Researcher: The target is lamin tail domain-containing protein 1 from Neognathae, possibly just one domain of it. The site is a patch of strands and adjoining loops, and the starting design is a two-helix minibinder of 81 residues.

Target: MENHGRTRSAYEGYQKSASSAIGNLKIAEIDPGGHFVKILNCAPEKEESIGDYLLKQDVQGQLVAVFRFPPETRMGPDSTVTVWAADATVLHKSPSDFLCKDLERFRTTLDCATILCEPSGQAVAWYTPLYWNRRQGWVAKEESEKS

Starting design: NEKIEKIKKKIKKLKKIFKKLWKMHLKIAKKMSELDEDDEEMERKYEKQLLKLNKMMFKVYRKIDKAQEELKKAKEEAAAQ

Structure prediction before any mutation:
Amino acid sequence: MENHGRTRSAYEGYQKSASSAIGNLKIAEIDPGGHFVKILNCAPEKEESIGDYLLKQDVQGQLVAVFRFPPETRMGPDSTVTVWAADATVLHKSPSDFLCKDLERFRTTLDCATILCEPSGQAVAWYTPLYWNRRQGWVAKEESEKS
Amino acid sequence: NEKIEKIKKKIKKLKKIFKKLWKMHLKIAKKMSELDEDDEEMERKYEKQLLKLNKMMFKVYRKIDKAQEELKKAKEEAAAQ
Repeated sequence: MENHGRTRSAYEGYQKSASSAIGNLKIAEIDPGGHFVKILNCAPEKEESIGDYLLKQDVQGQLVAVFRFPPETRMGPDSTVTVWAADATVLHKSPSDFLCKDLERFRTTLDCATILCEPSGQAVAWYTPLYWNRRQGWVAKEESEKS
Repeated sequence: NEKIEKIKKKIKKLKKIFKKLWKMHLKIAKKMSELDEDDEEMERKYEKQLLKLNKMMFKVYRKIDKAQEELKKAKEEAAAQ
């Protein structure tokens, strides 16, 4: 079944999300296990600068995570970058991989907004999870790393 | 000082709206989580409501950002005399 944008299947649970953006930079995905956040440049022909942008998580008005992109970070057209949490075991060797070393896992609870901000502090992308979890698929996903 | 207080009141009002939108979002998200596993019609209906709330929350969040910038500037002007 290819018509779902969900990352999980097989009744282990899945999570849908709502993502809004002002410009070309969008929060495309947050790993259900909290291991990464993916940012997408939706522009088909335009490179975007994301240097000094802030990736934030906010729970009920309380800032709980902040990551700042290095100053000279650029994203080609239709490209993605991945910000990894410290608990991730993936090798971070590509120029599109970034490590949020002070954060074990990104928050995935329904009361958490994930926000991308320009260096000025102005929010340009907004992400909230939609929640459908009948079988706690997060536990199964974390264990599947070894497969 | 009067300008600063007007902006503070605006921010407080916007934060109340934001909190109400979050409460609505969480209520609908909980209803969505309680759906039968194959109830695609209700899933689509709740998804549409949550998408509308997401857009509204983002707009209010940005209005709060803008009002906070206005407050910062007003405080700098008052301090500069």

Modeller: The structures are models, so every effect on binding is a prediction, not a measurement.

Researcher: The first trial is Met57Asn + Phe58Leu. In the binder's second helix, Met57 touches target Trp126, while Phe58 covers Ser20 to Ile22 and Ala123 to Trp126. How does the interaction change?

Modeller: It is predicted to weaken. Asn57 still meets Trp126, but Leu58 misses Val124 and Ala125. Reduced hydrophobic coverage may be responsible, though either mutation could contribute.

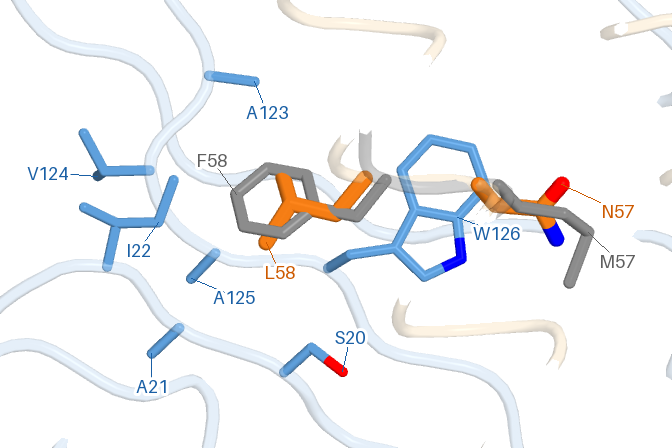
Met57Asn + Phe58Leu beside target Ser20 to Ile22 and Ala123 to Trp126, with old side chains gray, new ones orange and target residues blue. Each close-up shows one of several predicted models, with close polar atoms joined by dashes; a bond that most other predictions lack is treated as absent in the text.

Researcher: Next is Leu26Tyr + Arg62Ala. First-helix Leu26 rests against target Leu110 and Asp111. Second-helix Arg62 touches target Ile22 and Gln122 and hydrogen-bonds to Ala123's backbone. What is the consequence, briefly?

Modeller: A steep predicted decline, with no reliable bound arrangement. Tyrosine might crowd its spot, and alanine lacks arginine's reach, but their effects can't be separated.

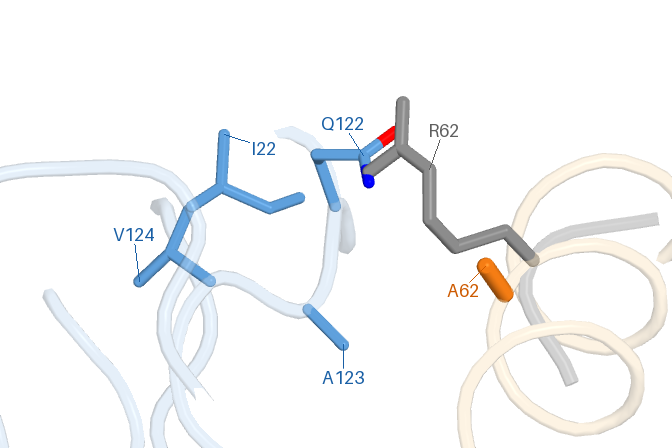
Arg62Ala near target Ile22, Gln122, Ala123 and Val124.

Researcher: Lys72Arg changes a second-helix residue with no lasting target contact. True or false: the binder now binds less well than the working design.

Modeller: False; it is expected to bind about as well. Arginine keeps the charge and likewise finds no steady partner. The working design stays.

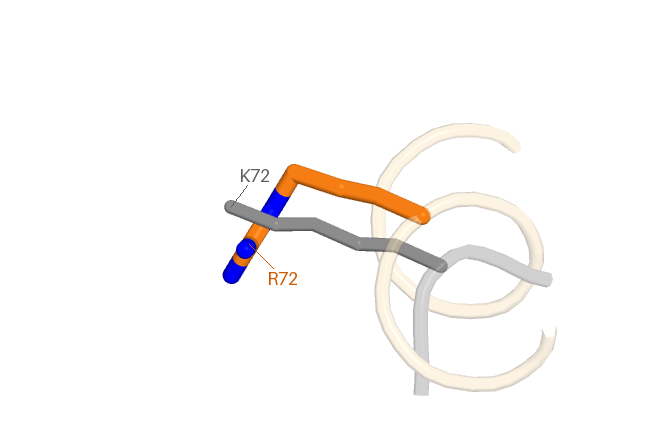
Lys72Arg, with no target residue close enough to draw.

Researcher: Second-helix Tyr61 lies against target Ile115, Ala123 and Trp126. Is binding preserved, improved or reduced with Tyr61Met?

Modeller: Greatly reduced, in the prediction. Methionine keeps Ala123 and Trp126 but loses Ile115. A broad, rigid ring probably spans this hydrophobic surface better than a flexible chain.

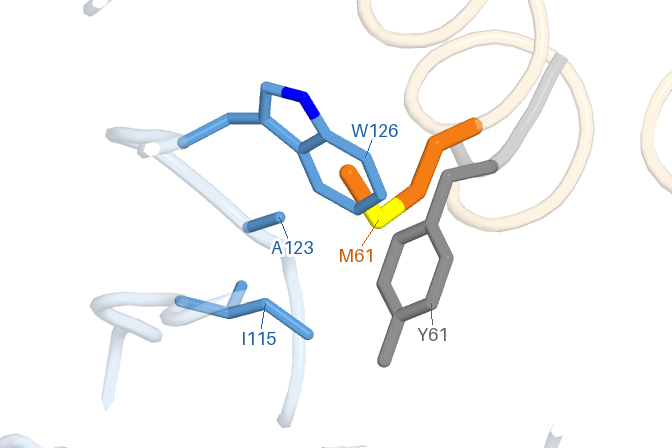
Tyr61Met among target Ile115, Ala123 and Trp126.

Researcher: His25, in the first helix, touches target Thr128. What does His25Tyr do to the interaction?

Modeller: The computed interaction is essentially unaltered. Tyrosine adds hydrogen bonds to target Thr128 and Pro129's backbone, and touches Leu130. The extra contacts bring no evident benefit, and His25 remains.

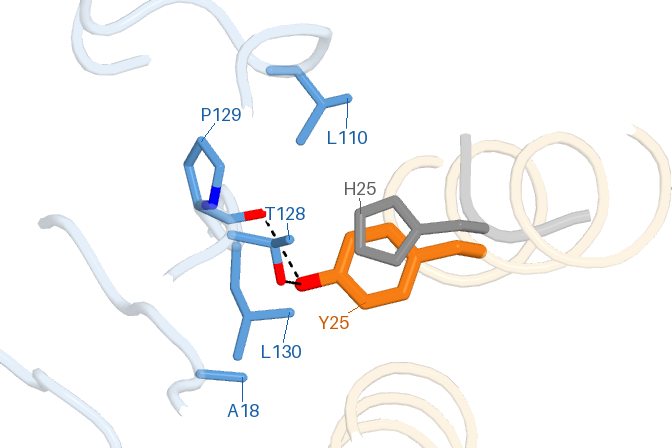
His25Tyr near target Thr128, Pro129 and Leu130.

Researcher: Take Ala29Val + Phe58Ser. First-helix Ala29 touches target Leu110, and Phe58 covers the patch from Ile22 across to Trp126. Your short verdict?

Modeller: A severe predicted decline. The binder has no dependable placement. Small, polar serine would plausibly leave that patch uncovered, although the bulkier Val29 may also matter.

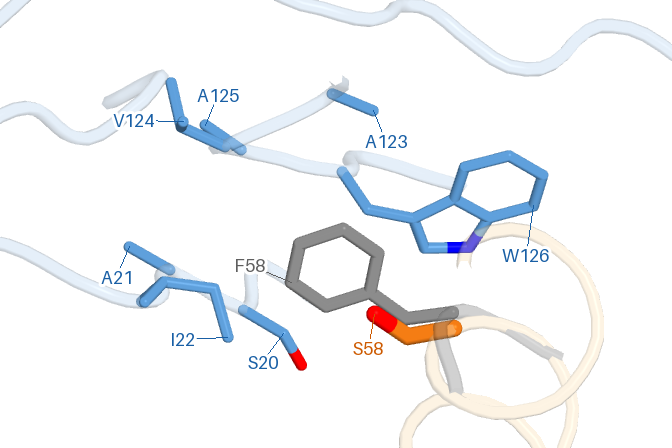
Phe58Ser, with the variant overlaid on the earlier design's pose, beside target Ser20 to Ile22 and Ala123 to Trp126.

Researcher: Arg62Lys changes the residue that meets target Ile22, Gln122 and Ala123's backbone. True or false: binding suffers.

Modeller: True, it is predicted to bind far less well. Lysine only grazes Ile22 and Ala123, and the hydrogen bond disappears. Charge alone seems insufficient; arginine's longer reach and flat, hydrogen-bonding tip probably matter.

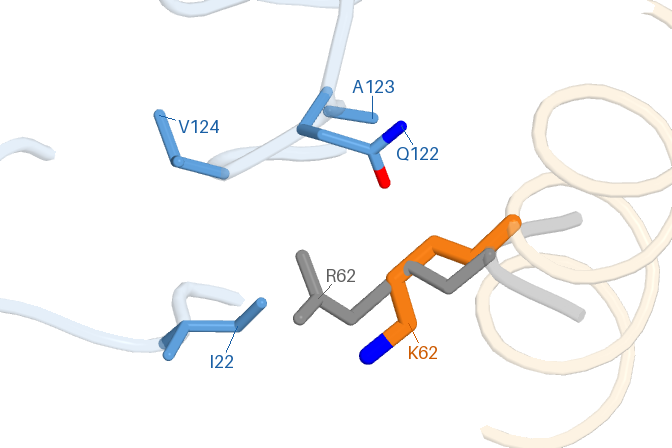
Arg62Lys beside target Ile22, Gln122, Ala123 and Val124.

Researcher: Now Ser33Lys + Glu37Asp. First-helix Ser33 touches target Tyr131, while Glu37, in the connecting loop, brushes target Tyr11 and Arg135. Is binding preserved, improved or reduced?

Modeller: Roughly preserved, by prediction. Lys33 skims target Trp132 and Arg134, and Asp37 skims Arg135. Such light contacts probably contribute little. Neither mutation is kept.

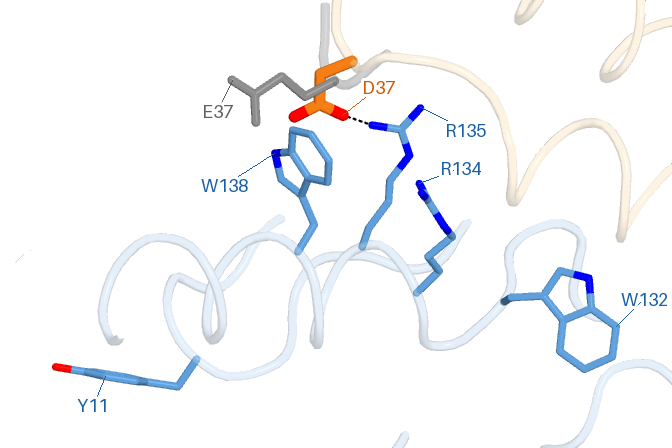
Glu37Asp near target Tyr11, Trp132, Arg134 and Arg135.

Researcher: Second-helix Asn54 sits against target Ala18 and hydrogen-bonds to its backbone, as well as to Ser20 and Thr128. How does Asn54Ser alter the interaction?

Modeller: The predicted interaction is greatly enhanced. Serine gives up Ala18 and Ser20, keeps the Thr128 bond and adds hydrogen bonds with target Trp126, one involving backbone. Its shorter side chain may let the helix settle better against that strand. This becomes the working design.

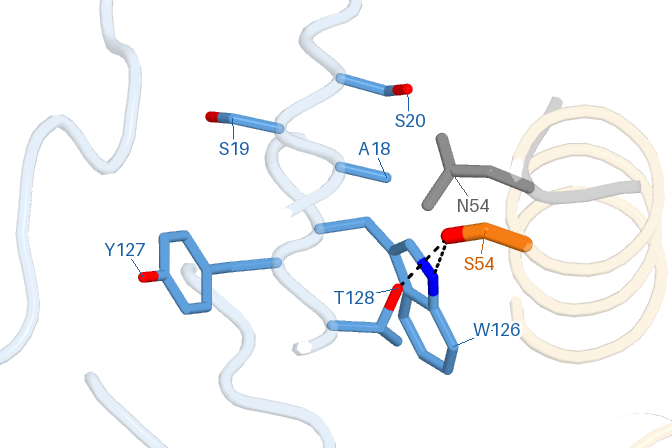
Asn54Ser among target Ala18, Ser20, Trp126 and Thr128.

Researcher: On that design comes Phe18Met + Glu43His. First-helix Phe18 touches target Gly61 and Trp126, and second-helix Glu43 forms a salt bridge with target Arg135. The consequence?

Modeller: Negligible, as modelled. Met18 hardly reaches Trp126 and His43 has no steady partner, so those contacts appear dispensable in this design. Neither mutation carries forward.

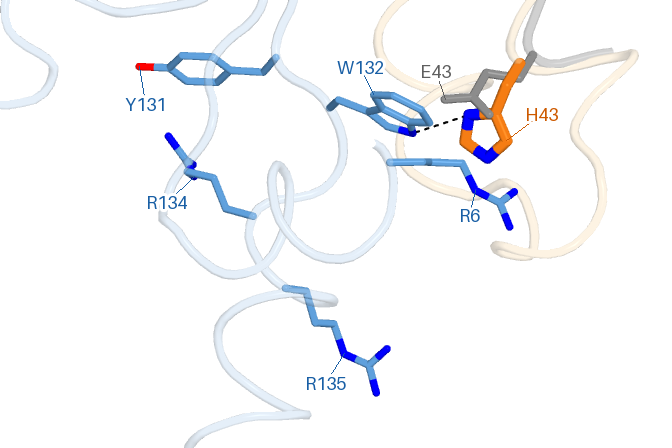
Glu43His near target Tyr131, Arg134 and Arg135.

Researcher: Consider Met32Val + Glu69Ile. First-helix Met32 now touches target Tyr131, while second-helix Glu69 has no consistent contact. True or false: the pair binds less well than the working design.

Modeller: False; it is predicted to bind better, and both mutations are kept. Val32 retains Tyr131, and Ile69 brushes target Ser120, Gly121 and Gln122. Binder Glu43 and Leu50 now also pack against Tyr131, and His25 against Leu130. A snugger fit there may explain the gain, but neither mutation can be credited alone.

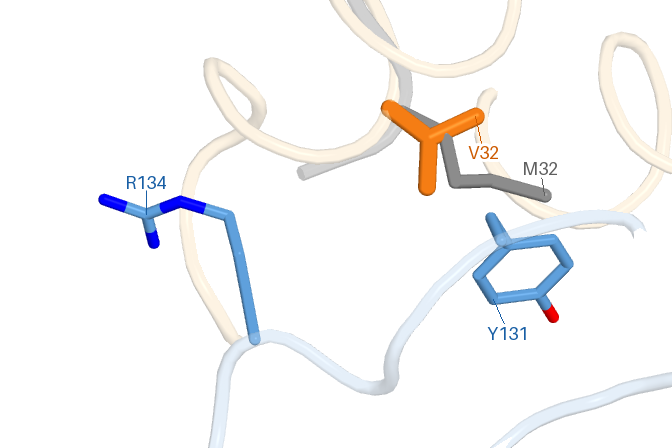
Met32Val beside target Tyr131 and Arg134.

Researcher: Second-helix Leu51 now only grazes target Ala18 and Leu130. Does Leu51Ile preserve, improve or reduce binding?

Modeller: Predicted binding is about preserved. Isoleucine rests more firmly on Leu130, but either hydrophobic shape seems adequate. Leu51 stays.

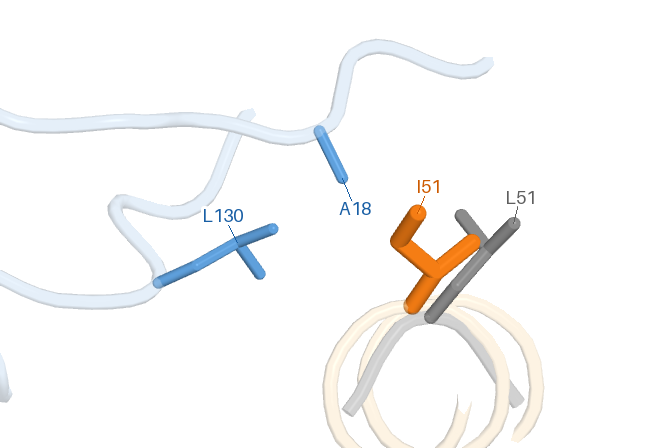
Leu51Ile near target Ala18 and Leu130.

Researcher: First-helix Lys19 makes glancing contact with target Gln60. How does Lys19Ile affect the interaction?

Modeller: The modelled interaction hardly changes. Isoleucine touches Gln60 just as lightly, probably burying too little surface to help, and isn't adopted.

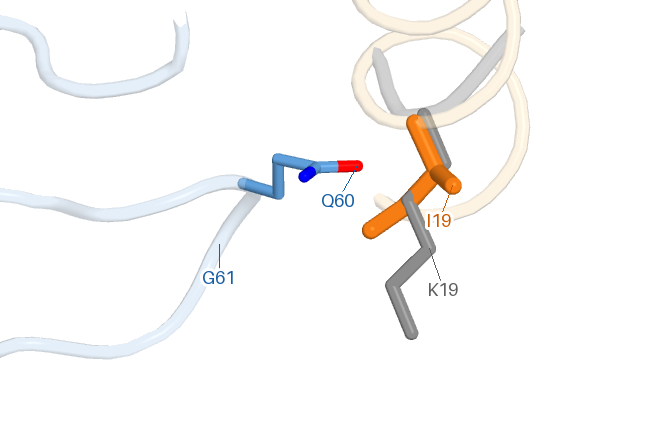
Lys19Ile near target Gln60 and Gly61.

Researcher: Next, Glu43Asp + Phe58Tyr. Glu43 now packs against and hydrogen-bonds to target Tyr131, besides pairing with Arg135. Phe58 covers target Ser20, Ile22 and Ala123 to Trp126. Briefly, what follows?

Modeller: A large predicted decline. Asp43 keeps only the Tyr131 hydrogen bond. Tyr58 bonds to the backbone of Val124 and Ala125 but stops packing against Ala123 and Val124. Its hydroxyl may displace the ring, though the shortened acid could share responsibility.

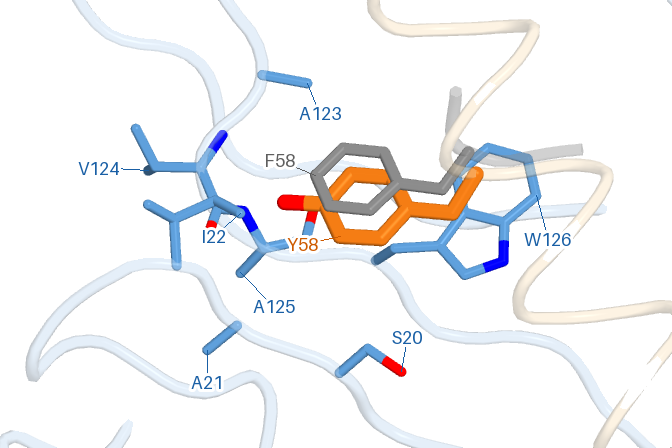
Phe58Tyr beside target Ser20 to Ile22 and Ala123 to Trp126.

Researcher: Phe58Val changes that same ring, on the same patch, by itself. True or false: it binds less well than the working design.

Modeller: True, far less well in the prediction. Valine touches only target Trp126, which also loses its hydrogen bonds with binder Ser54 and its contact with Met57. Phenylalanine apparently both fills the patch and holds its neighbours in place.

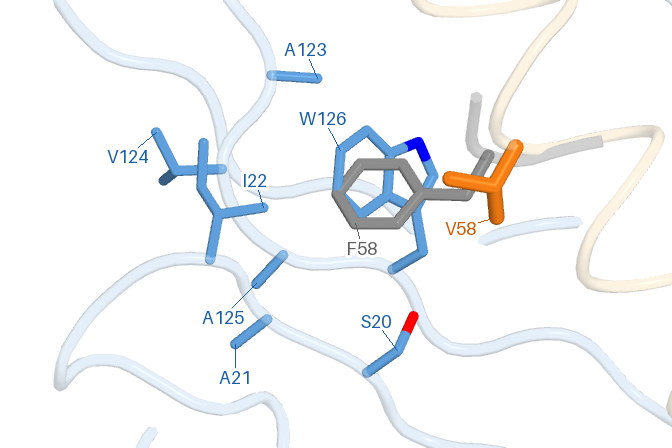
Phe58Val beside target Ser20 to Ile22 and Ala123 to Trp126.

Researcher: In Glu43Asn + Glu47Asp, both second-helix glutamates start out packed against and hydrogen-bonded to target Tyr131. Glu43 also pairs with Arg135, and Glu47 with Lys16. Is binding preserved, improved or reduced?

Modeller: Reduced, according to the prediction. Asn43 hydrogen-bonds to target Arg134 and Asp47 keeps the Lys16 salt bridge, but both leave Tyr131, as does binder Leu50. The shorter chains probably loosen that cluster. Since histidine at 43 was tolerated earlier, Glu43 itself need not be essential.

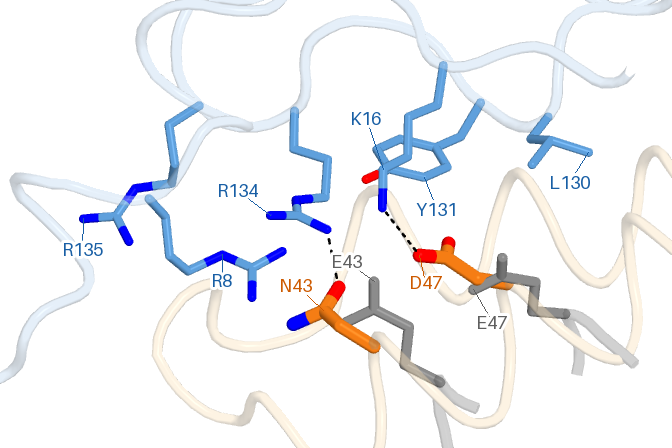
Glu43Asn + Glu47Asp near target Lys16, Tyr131, Arg134 and Arg135.

Researcher: Which design is best overall?

Modeller: The one carrying Met32Val + Asn54Ser + Glu69Ile. It is predicted to bind far better than the start, with a confidently modelled interface.

Final design: NEKIEKIKKKIKKLKKIFKKLWKMHLKIAKKVSELDEDDEEMERKYEKQLLKLSKMMFKVYRKIDKAQIELKKAKEEAAAQ

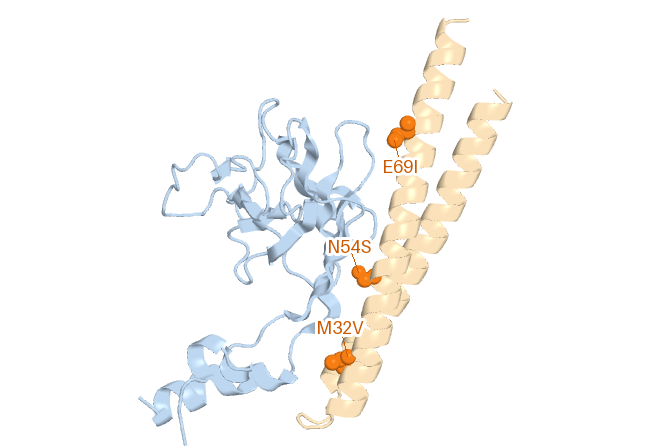
The final complex, with the target pale blue, the binder pale orange and the side chains that differ from the start as orange spheres.

Researcher: What does this target want from a binder?

Modeller: The predictions favor a second helix fitted closely to the target's Ala123 to Thr128 stretch. That means small, hydrogen-bonding serine at binder position 54, phenylalanine at 58, tyrosine at 61 reaching target Ile115, and arginine at 62 bonding to Ala123's backbone. Binder Trp22 and Leu26 add hydrophobic packing around target Leu110 to Ala113, though neither is tested alone.

They also favor Val32 together with Ile69, and keeping the long glutamates at 43 and 47 around target Tyr131. Binder positions 18, 19, 25, 33, 37, 51 and 72 tolerate the changes tried. The predictions argue against shrinking the rings at 58 and 61, probably against adding a hydroxyl at 58, against swapping Arg62 for lysine, and against shortening both glutamates together.